Designing a minibinder against a PIN domain protein

A protein surface that mixes oily and charged side chains poses a chemical dilemma. A binder gains by shielding nonpolar groups from water, but pays for every polar group it buries without a partner. Here the surface belongs to a PIN domain-containing protein from the PVC group, and the binder has 69 residues, forming two helices joined by a loop. The structures are computed, and every effect on binding comes from a model's assessment of the interface, not from an experiment.

Target sequence: MSLELALEGISKVLLDTAPVVYYLEGHPDYAPLMDRFMAVQVERPIVCVTSPITLSECLILPLRRGDISLSDAHRQVLTAGEGVEFHPLGTREADLAASLRANYNLTLTDAYQSAMAIVTGCQAVLSNDRVFTRVREIRTLILDDLKELL

Starting binder: MKKELRKKAHETFKSFIDLWRKYYQKGKKRKGDDYYDFDDSDDDDDQFLDLLDDSASEYLSALKKVKKQ

Predicted starting complex, target first:
Amino acid sequence: MSLELALEGISKVLLDTAPVVYYLEGHPDYAPLMDRFMAVQVERPIVCVTSPITLSECLILPLRRGDISLSDAHRQVLTAGEGVEFHPLGTREADLAASLRANYNLTLTDAYQSAMAIVTGCQAVLSNDRVFTRVREIRTLILDDLKELL
Amino acid sequence: MKKELRKKAHETFKSFIDLWRKYYQKGKKRKGDDYYDFDDSDDDDDQFLDLLDDSASEYLSALKKVKKQ
Repeated sequence: MSLELALEGISKVLLDTAPVVYYLEGHPDYAPLMDRFMAVQVERPIVCVTSPITLSECLILPLRRGDISLSDAHRQVLTAGEGVEFHPLGTREADLAASLRANYNLTLTDAYQSAMAIVTGCQAVLSNDRVFTRVREIRTLILDDLKELL
Repeated sequence: MKKELRKKAHETFKSFIDLWRKYYQKGKKRKGDDYYDFDDSDDDDDQFLDLLDDSASEYLSALKKVKKQ
């Protein structure tokens, strides 16, 4: 089964923080998979949903450098990049995150990511944290599992 | 026309990511496990930071053109 086949029927996916960080840092184990995922996304329309959680975690590095241009570039990539939809946190997301945390014993951060995926109509969450598989309302794509398809 | 603008945006994005990865790895190598510490400055680092800023600006410019279509 190829990565392209594993992504069949997926037109919208929520990006958890770890896949984005692995991509940005050039992680030796996961960046090749993320490079291929991004290549598939360019050729076939898959919308990548990002949240304020992912944005905040990715901005730490450029902000510590005080580089305004670099910070703005990261912000633009994660909120308005080609194929990216940024979804802010509102009361709908908070209510659902509370329910998901209560039902599945998730951290608040993971509950918000799952809630964001559900509210925005994502068919999957892309992550390497298997805790997301507890959430029956949404499919989880695990990087370790997808890596075996390379 | 739109296809060429998206192709240019993709190319500038890839160039930015390639430079960012090199910058990130340089910081990691000098500071061990502290990936968030870029306080080391020398002439080579200044030139590299300029290249990184230029590539980010090129991407943002290319992205603006795609979004205007």

The starting design has no reliably modelled position on the target. Each mutant carries a few binder swaps and is compared with the running best, initially this starting design.

What happens with F13Y and Q25K in the binder's first helix and K67L in its second?

Prediction: deleterious. The swaps add a hydroxyl to a ring, introduce one positive charge and remove another. Neither design docks convincingly, so contacts cannot explain the decline.

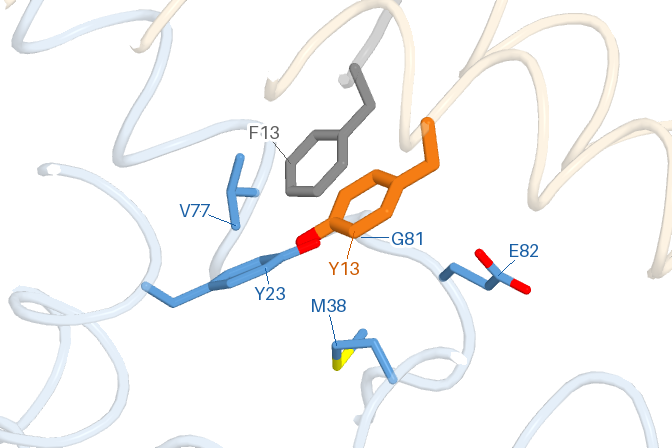
F13Y near target Tyr23, Met38 and Val77, with the old side chain gray, the new one orange and target residues blue. These views use one predicted model apiece and draw its polar contacts as dashes; the description keeps to bonds found in a majority of the models.

How does the binder fare with R21L in the first helix and D53N and A56S in the second?

Prediction: this mutant is deleterious. It gives up charges at positions 21 and 53 and makes position 56 more polar, while its placement stays uncertain. The starting design is kept.

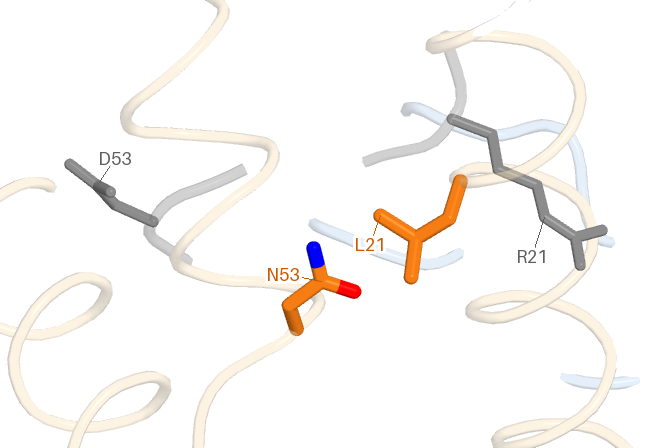
R21L and D53N, with the old binder laid onto the new pose and no target residue near enough to draw.

What about Y35W in the loop with L63K in the second helix?

Prediction: neutral. A larger ring and a change from oily to charged leave the binder as unsettled as before, so this says little about either position. Neither swap is retained.

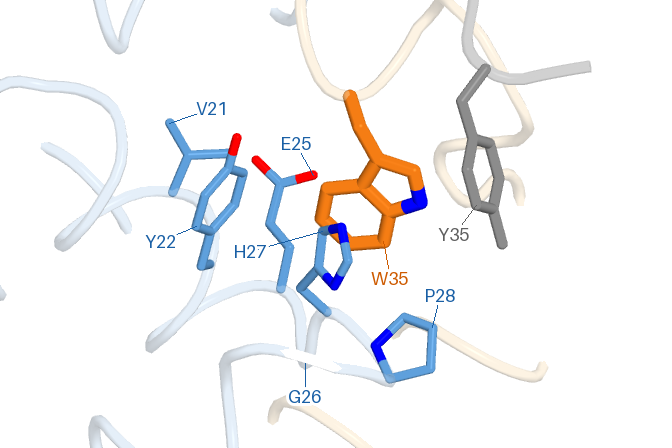
Y35W beside target Tyr22, Glu25 and His27, with the old binder laid onto the new pose.

What follows from R21H and Y35H, together with L60V in the second helix?

Prediction: the effect is deleterious. Histidines replace a long cation and a phenol, and a leucine is shortened, but there is still no dependable interface in which to seek a cause.

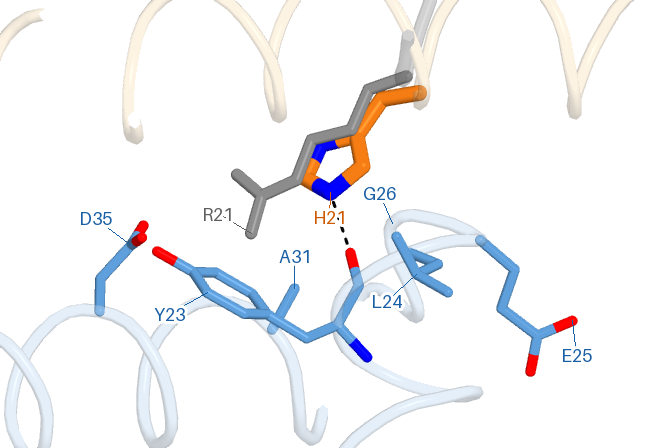
R21H near target Tyr23, Gly26 and Asp35.

How do I17F in the first helix, D39I in the loop and K67A in the second helix work together?

Prediction: they are deleterious. The binder becomes more hydrophobic without finding a definite resting place, which suggests that adding oily surface is not sufficient in itself.

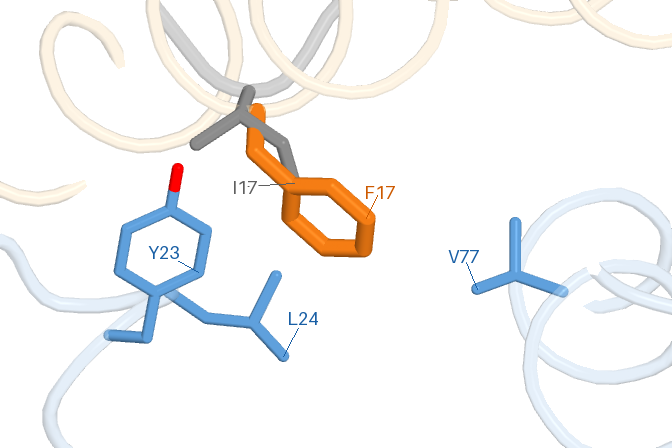
I17F near target Tyr23, Leu24 and Val77.

What comes of placing a leucine in each helix, through F16L and A56L?

Prediction: beneficial, and this mutant becomes the running best. A credible complex now appears, with binder Leu56 resting against target Ala73 and binder Leu16 grazing target Val77. Leucine can plausibly cover the small Ala73 side chain better than alanine could, although losing the ring at position 16 may matter too.

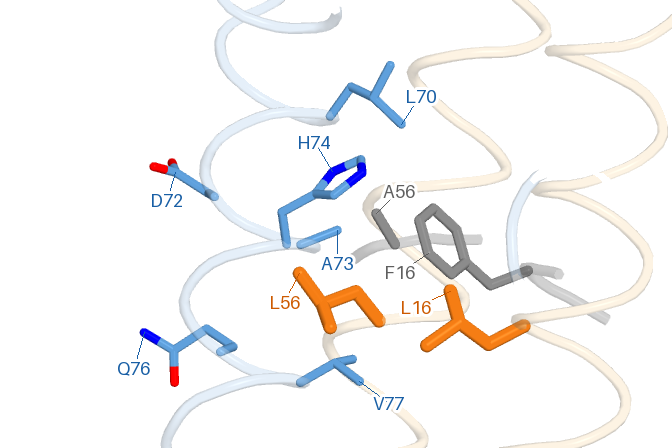
A56L and F16L among target Leu70, Ala73, Gln76 and Val77.

What do R6M, F13R and Y23K, all in the first helix, do to this complex?

Prediction: strongly deleterious, with no trustworthy pose left. Binder Phe13 had packed against target Tyr23 and Val77, a nonpolar setting that probably suits arginine poorly. The binder's own Tyr23 had hydrogen-bonded to target Arg65 and Asp67 while covering Leu70, a dual role that lysine is unlikely to reproduce. Binder Arg6 had only brushed target Glu82.

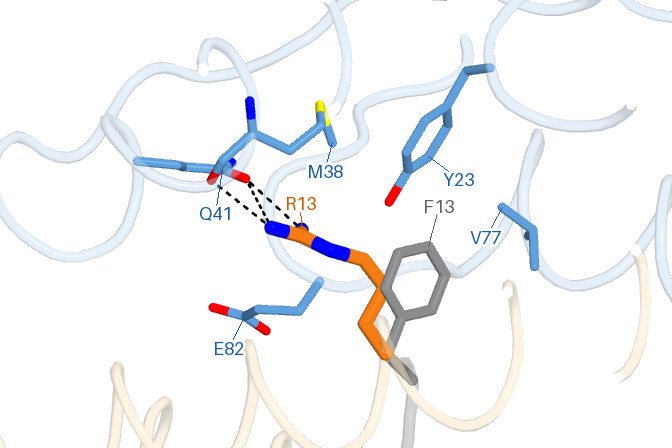
F13R near target Tyr23, Met38 and Val77.

What if L56Y and L63F put aromatic rings on the second helix?

Prediction: the pair is strongly deleterious. Binder Leu56 had lain against target Ala73, and binder Leu63 against the target loop at Gly81 and Glu82. The mutant no longer docks reliably, perhaps because rigid rings need more room than these close approaches allow.

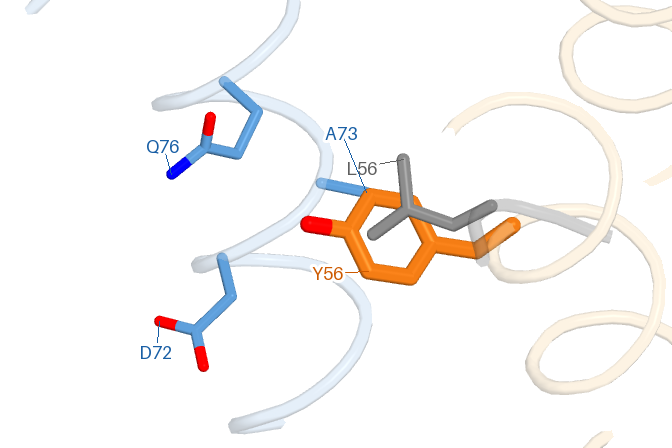
L56Y beside target Asp72, Ala73 and Gln76.

How does L56Y behave when paired with L60H instead?

Prediction: deleterious, and the pose is again uncertain. Binder Leu60, which had packed on target Gln76, becomes a polar ring. Tyr56 is common to both declines, which makes it suspect, though it is never tested alone.

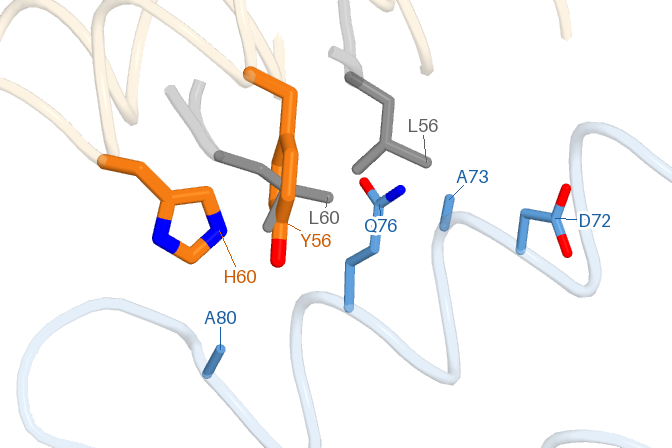
L56Y and L60H near target Ala73, Gln76 and Ala80.

What is the effect of Y35I in the loop and Y59W in the second helix?

Prediction: neutral, so the running best stands. Binder Trp59 keeps the contact with target Gly81 and reaches Gln76 and Val77, but lacks the tyrosine's hydrogen bond to the Glu82 backbone. Binder position 35 leaves target Leu61, and binder Tyr23 loses its hydrogen bond to target Asp67 and its packing on Leu70. Gains and losses appear to cancel.

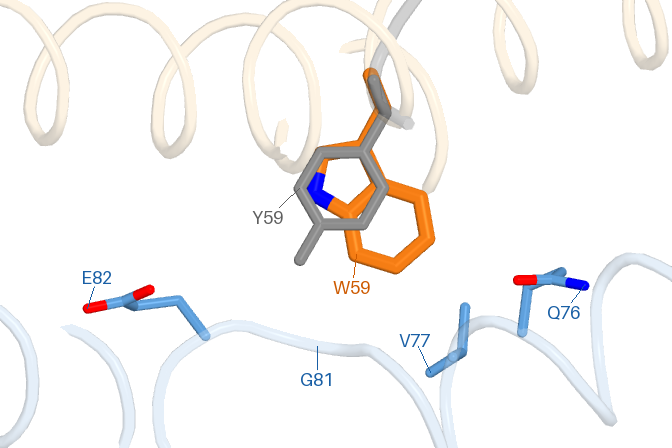
Y59W against target Gln76, Val77, Gly81 and Glu82.

What results from R21W, F38W and L52V, spread over the first helix, loop and second helix?

Prediction: a strongly deleterious change that leaves the pose in doubt. Binder Arg21 had formed a salt bridge with target Asp35 and a hydrogen bond to the target's Tyr23 backbone, and tryptophan has no charge to offer Asp35. Binder Phe38 had lain on target Arg65 and binder Leu52 on target Leu70, so resizing either could also contribute.

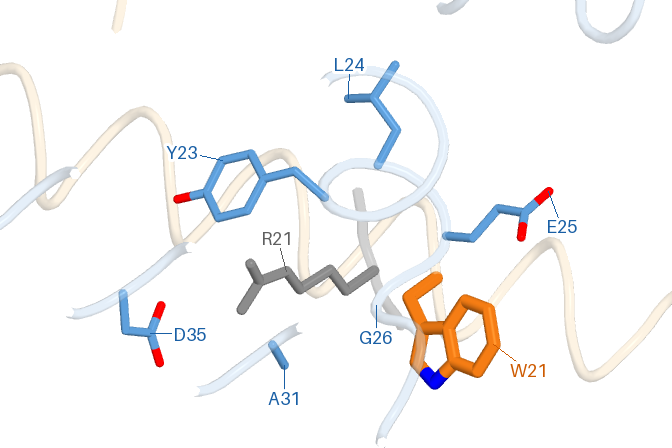
R21W near target Tyr23, Gly26 and Asp35.

What happens when W20I in the first helix joins Y36E and D37E in the loop?

Prediction: strongly beneficial, and all three swaps are carried forward. Binder Trp20 had spanned target Leu24, Leu70, Ala73, His74 and Val77, whereas Ile20 touches only Leu24 and Ala73. Elsewhere, binder Phe13 gains target Met38 and binder Leu49 gains target Asp67, while binder Lys67 loses a hydrogen bond to the target's Ala80 backbone. The smaller side chain may let the helices seat better. The loop positions make no lasting target contact before or after, but an indirect contribution remains possible.

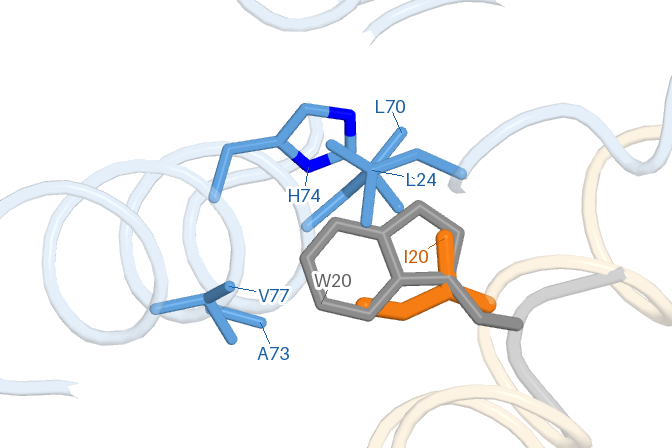
W20I among target Leu24, Leu70, Ala73, His74 and Val77.

How does the interface respond to F48L and L63V, both in the second helix?

Prediction: this pair is beneficial and gives the new running best. Binder position 48 stays clear of the target, while Val63 keeps target Glu82 but leaves Gly81. Binder Val66 now meets Glu82 too, and binder Arg6 gains hydrogen bonds to the target backbone at Gln41 and Val42. A more compact residue at 63 may allow this end of the binder to settle closer.

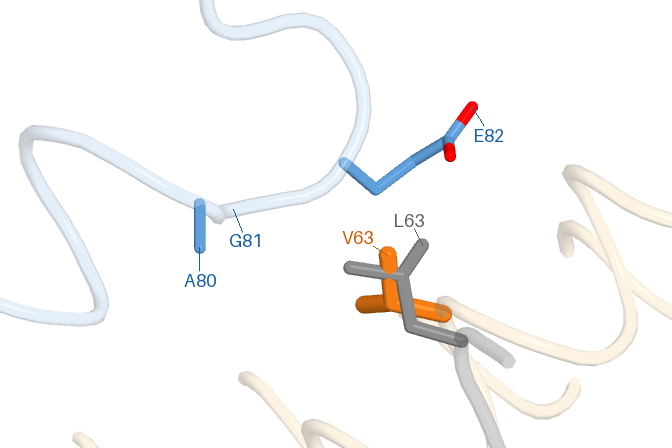
L63V beside target Ala80, Gly81 and Glu82.

What do R6V and Y24H in the first helix bring, along with L52F in the second?

Prediction: they are strongly deleterious. Binder Val6 cannot supply arginine's hydrogen bonds to the target backbone or its salt bridge with Glu82. Binder His24 still hydrogen-bonds to target His74, but loses the tyrosine's packing on Leu24, Leu61 and Leu70. Binder Phe52 keeps the leucine's partners, target Ser69, Leu70 and Ala73, so the visible losses point mainly to the first helix.

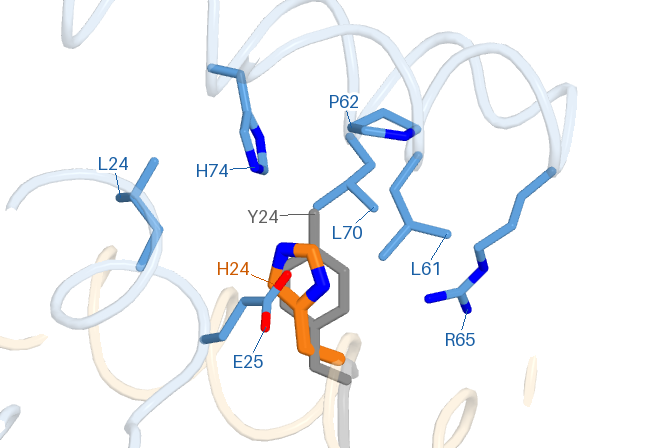
Y24H among target Leu24, Glu25, Leu61, Leu70 and His74.

And what of R21Y and Y24L in the first helix, with Y59F in the second?

Prediction: strongly deleterious. Each swap removes a polar link, with binder position 21 losing target Asp35 and the Tyr23 backbone, position 24 losing His74, and position 59 losing the Glu82 backbone. New contacts, including a salt bridge from binder Lys14 to target Asp35, apparently do not compensate. Together with the histidine variant, this suggests that position 24 uses both tyrosine's ring and its hydroxyl.

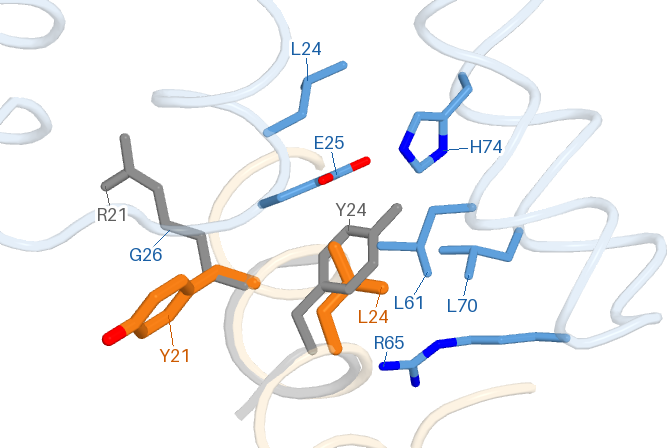
Y24L and R21Y near target Glu25, Gly26, Leu61 and His74.

Where do K7P in the first helix and L60E and V63A in the second lead?

Prediction: to a strongly deleterious result. Proline, which tends to disrupt helices, loses the lysine's light touch on target Val42, and neighboring binder Arg6 loses its hydrogen bonds and salt bridge. Binder Ala63 seems too short to reach target Glu82. Binder Glu60 still packs on target Gln76, although it brings a charge to that contact.

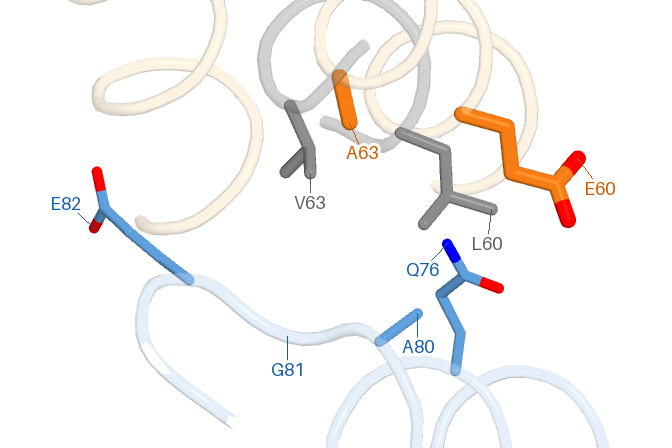
L60E and V63A near target Gln76, Gly81 and Glu82.

How do D53N and V63Y play out on the second helix?

Prediction: the mutant is strongly deleterious. Binder Asp53 had hydrogen-bonded to target Ser69, and the uncharged asparagine does not keep that bond. Binder Tyr63 loses target Glu82, and binder Arg6 loses its hold on the target backbone. Alongside the phenylalanine and alanine mutants, this hints that position 63 prefers an intermediate size.

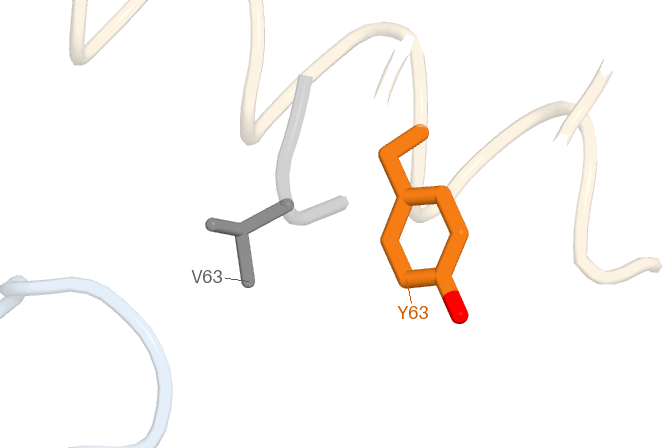
V63Y, with the old binder laid onto the new pose and no target residue within drawing range.

What is the outcome of R6L and L16M in the first helix?

Prediction: deleterious. Binder position 16 is only marginally in touch with the target either way. Leu6, however, gives up all of arginine's contacts with target Gln41, Val42, Pro45 and Glu82, and a new hydrogen bond from binder His10 to Glu82 does not seem to make up for it. Losing arginine is the likelier cause, consistent with the methionine and valine mutants.

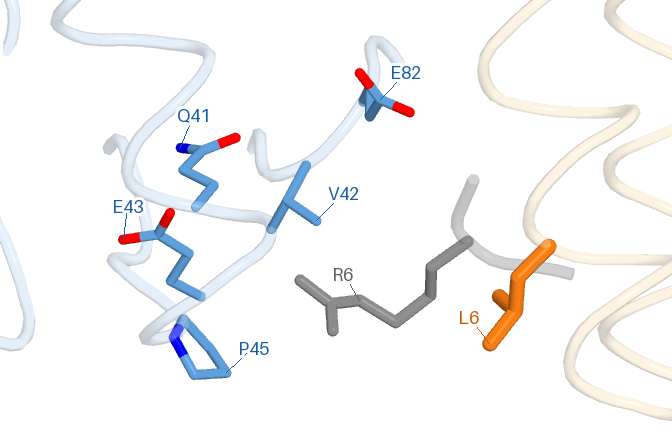
R6L near target Gln41, Val42, Pro45 and Glu82.

What happens with F13L and G27R in the first helix and Y35H in the loop?

Prediction: beneficial, and the swaps are kept. Binder Gly27 had scarcely reached target Arg65, whereas Arg27 packs against it and forms a salt bridge with target Asp67, which may offset the nearby like charge. Binder Leu13 touches target Tyr23, Met38 and Val77 more lightly than phenylalanine did, perhaps making room for the new packing of binder His10 on target Met38 and Ala39. Binder position 35 has no stable target contact, and Arg6 loses its salt bridge. No single swap can be credited.

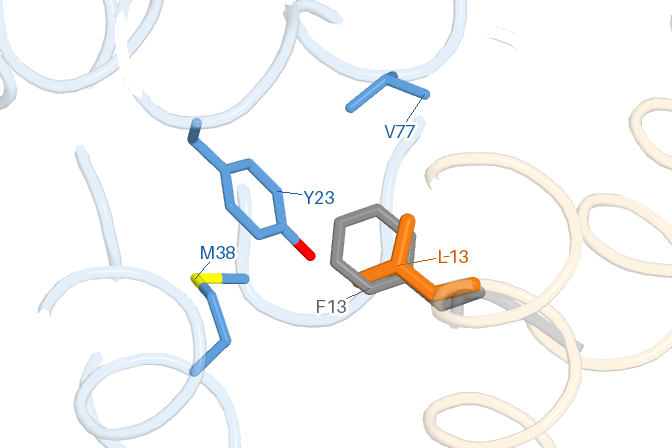
F13L beside target Tyr23, Met38 and Val77.

This last mutant is the best overall, with a confidently modelled interface and a large predicted gain over the start. It carries F13L, F16L, W20I, G27R, Y35H, Y36E, D37E, F48L, A56L and L63V.

Final binder: MKKELRKKAHETLKSLIDLIRKYYQKRKKRKGDDHEEFDDSDDDDDQLLDLLDDSLSEYLSAVKKVKKQ

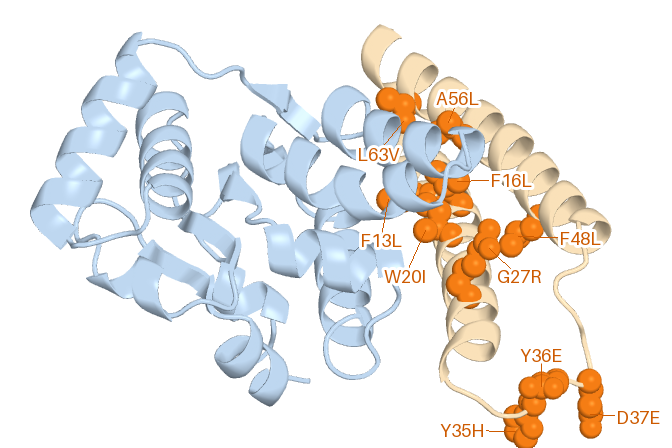
The final complex, with the target pale blue, the binder pale orange and side chains that differ from the start as orange spheres.

What, then, does this target want? The predictions favor moderately sized aliphatic side chains at the center of the interface: binder Ile20 on target Leu24 and Leu70, Leu52 on Leu70, Leu56 on Ala73, Leu60 on Gln76, and Val63 at the Gly81 and Glu82 loop. They favor tyrosines where packing and hydrogen bonding coincide, with binder Tyr23 at target Asp67, Tyr24 at His74 and Tyr59 at the Glu82 backbone. Around these, they favor long polar anchors, with binder Arg6 reaching the target's Val42 backbone, Arg21 paired with Asp35 and Arg27 with Asp67, as well as binder Asp53 bonded to target Ser69.

The predictions disfavor stripping away those polar groups, placing bulky rings at binder positions 20, 56 or 63, shrinking 63 to alanine, putting a charge at 13, or introducing proline into the first helix. Because the swaps always come in groups, these preferences remain inferences from combined changes.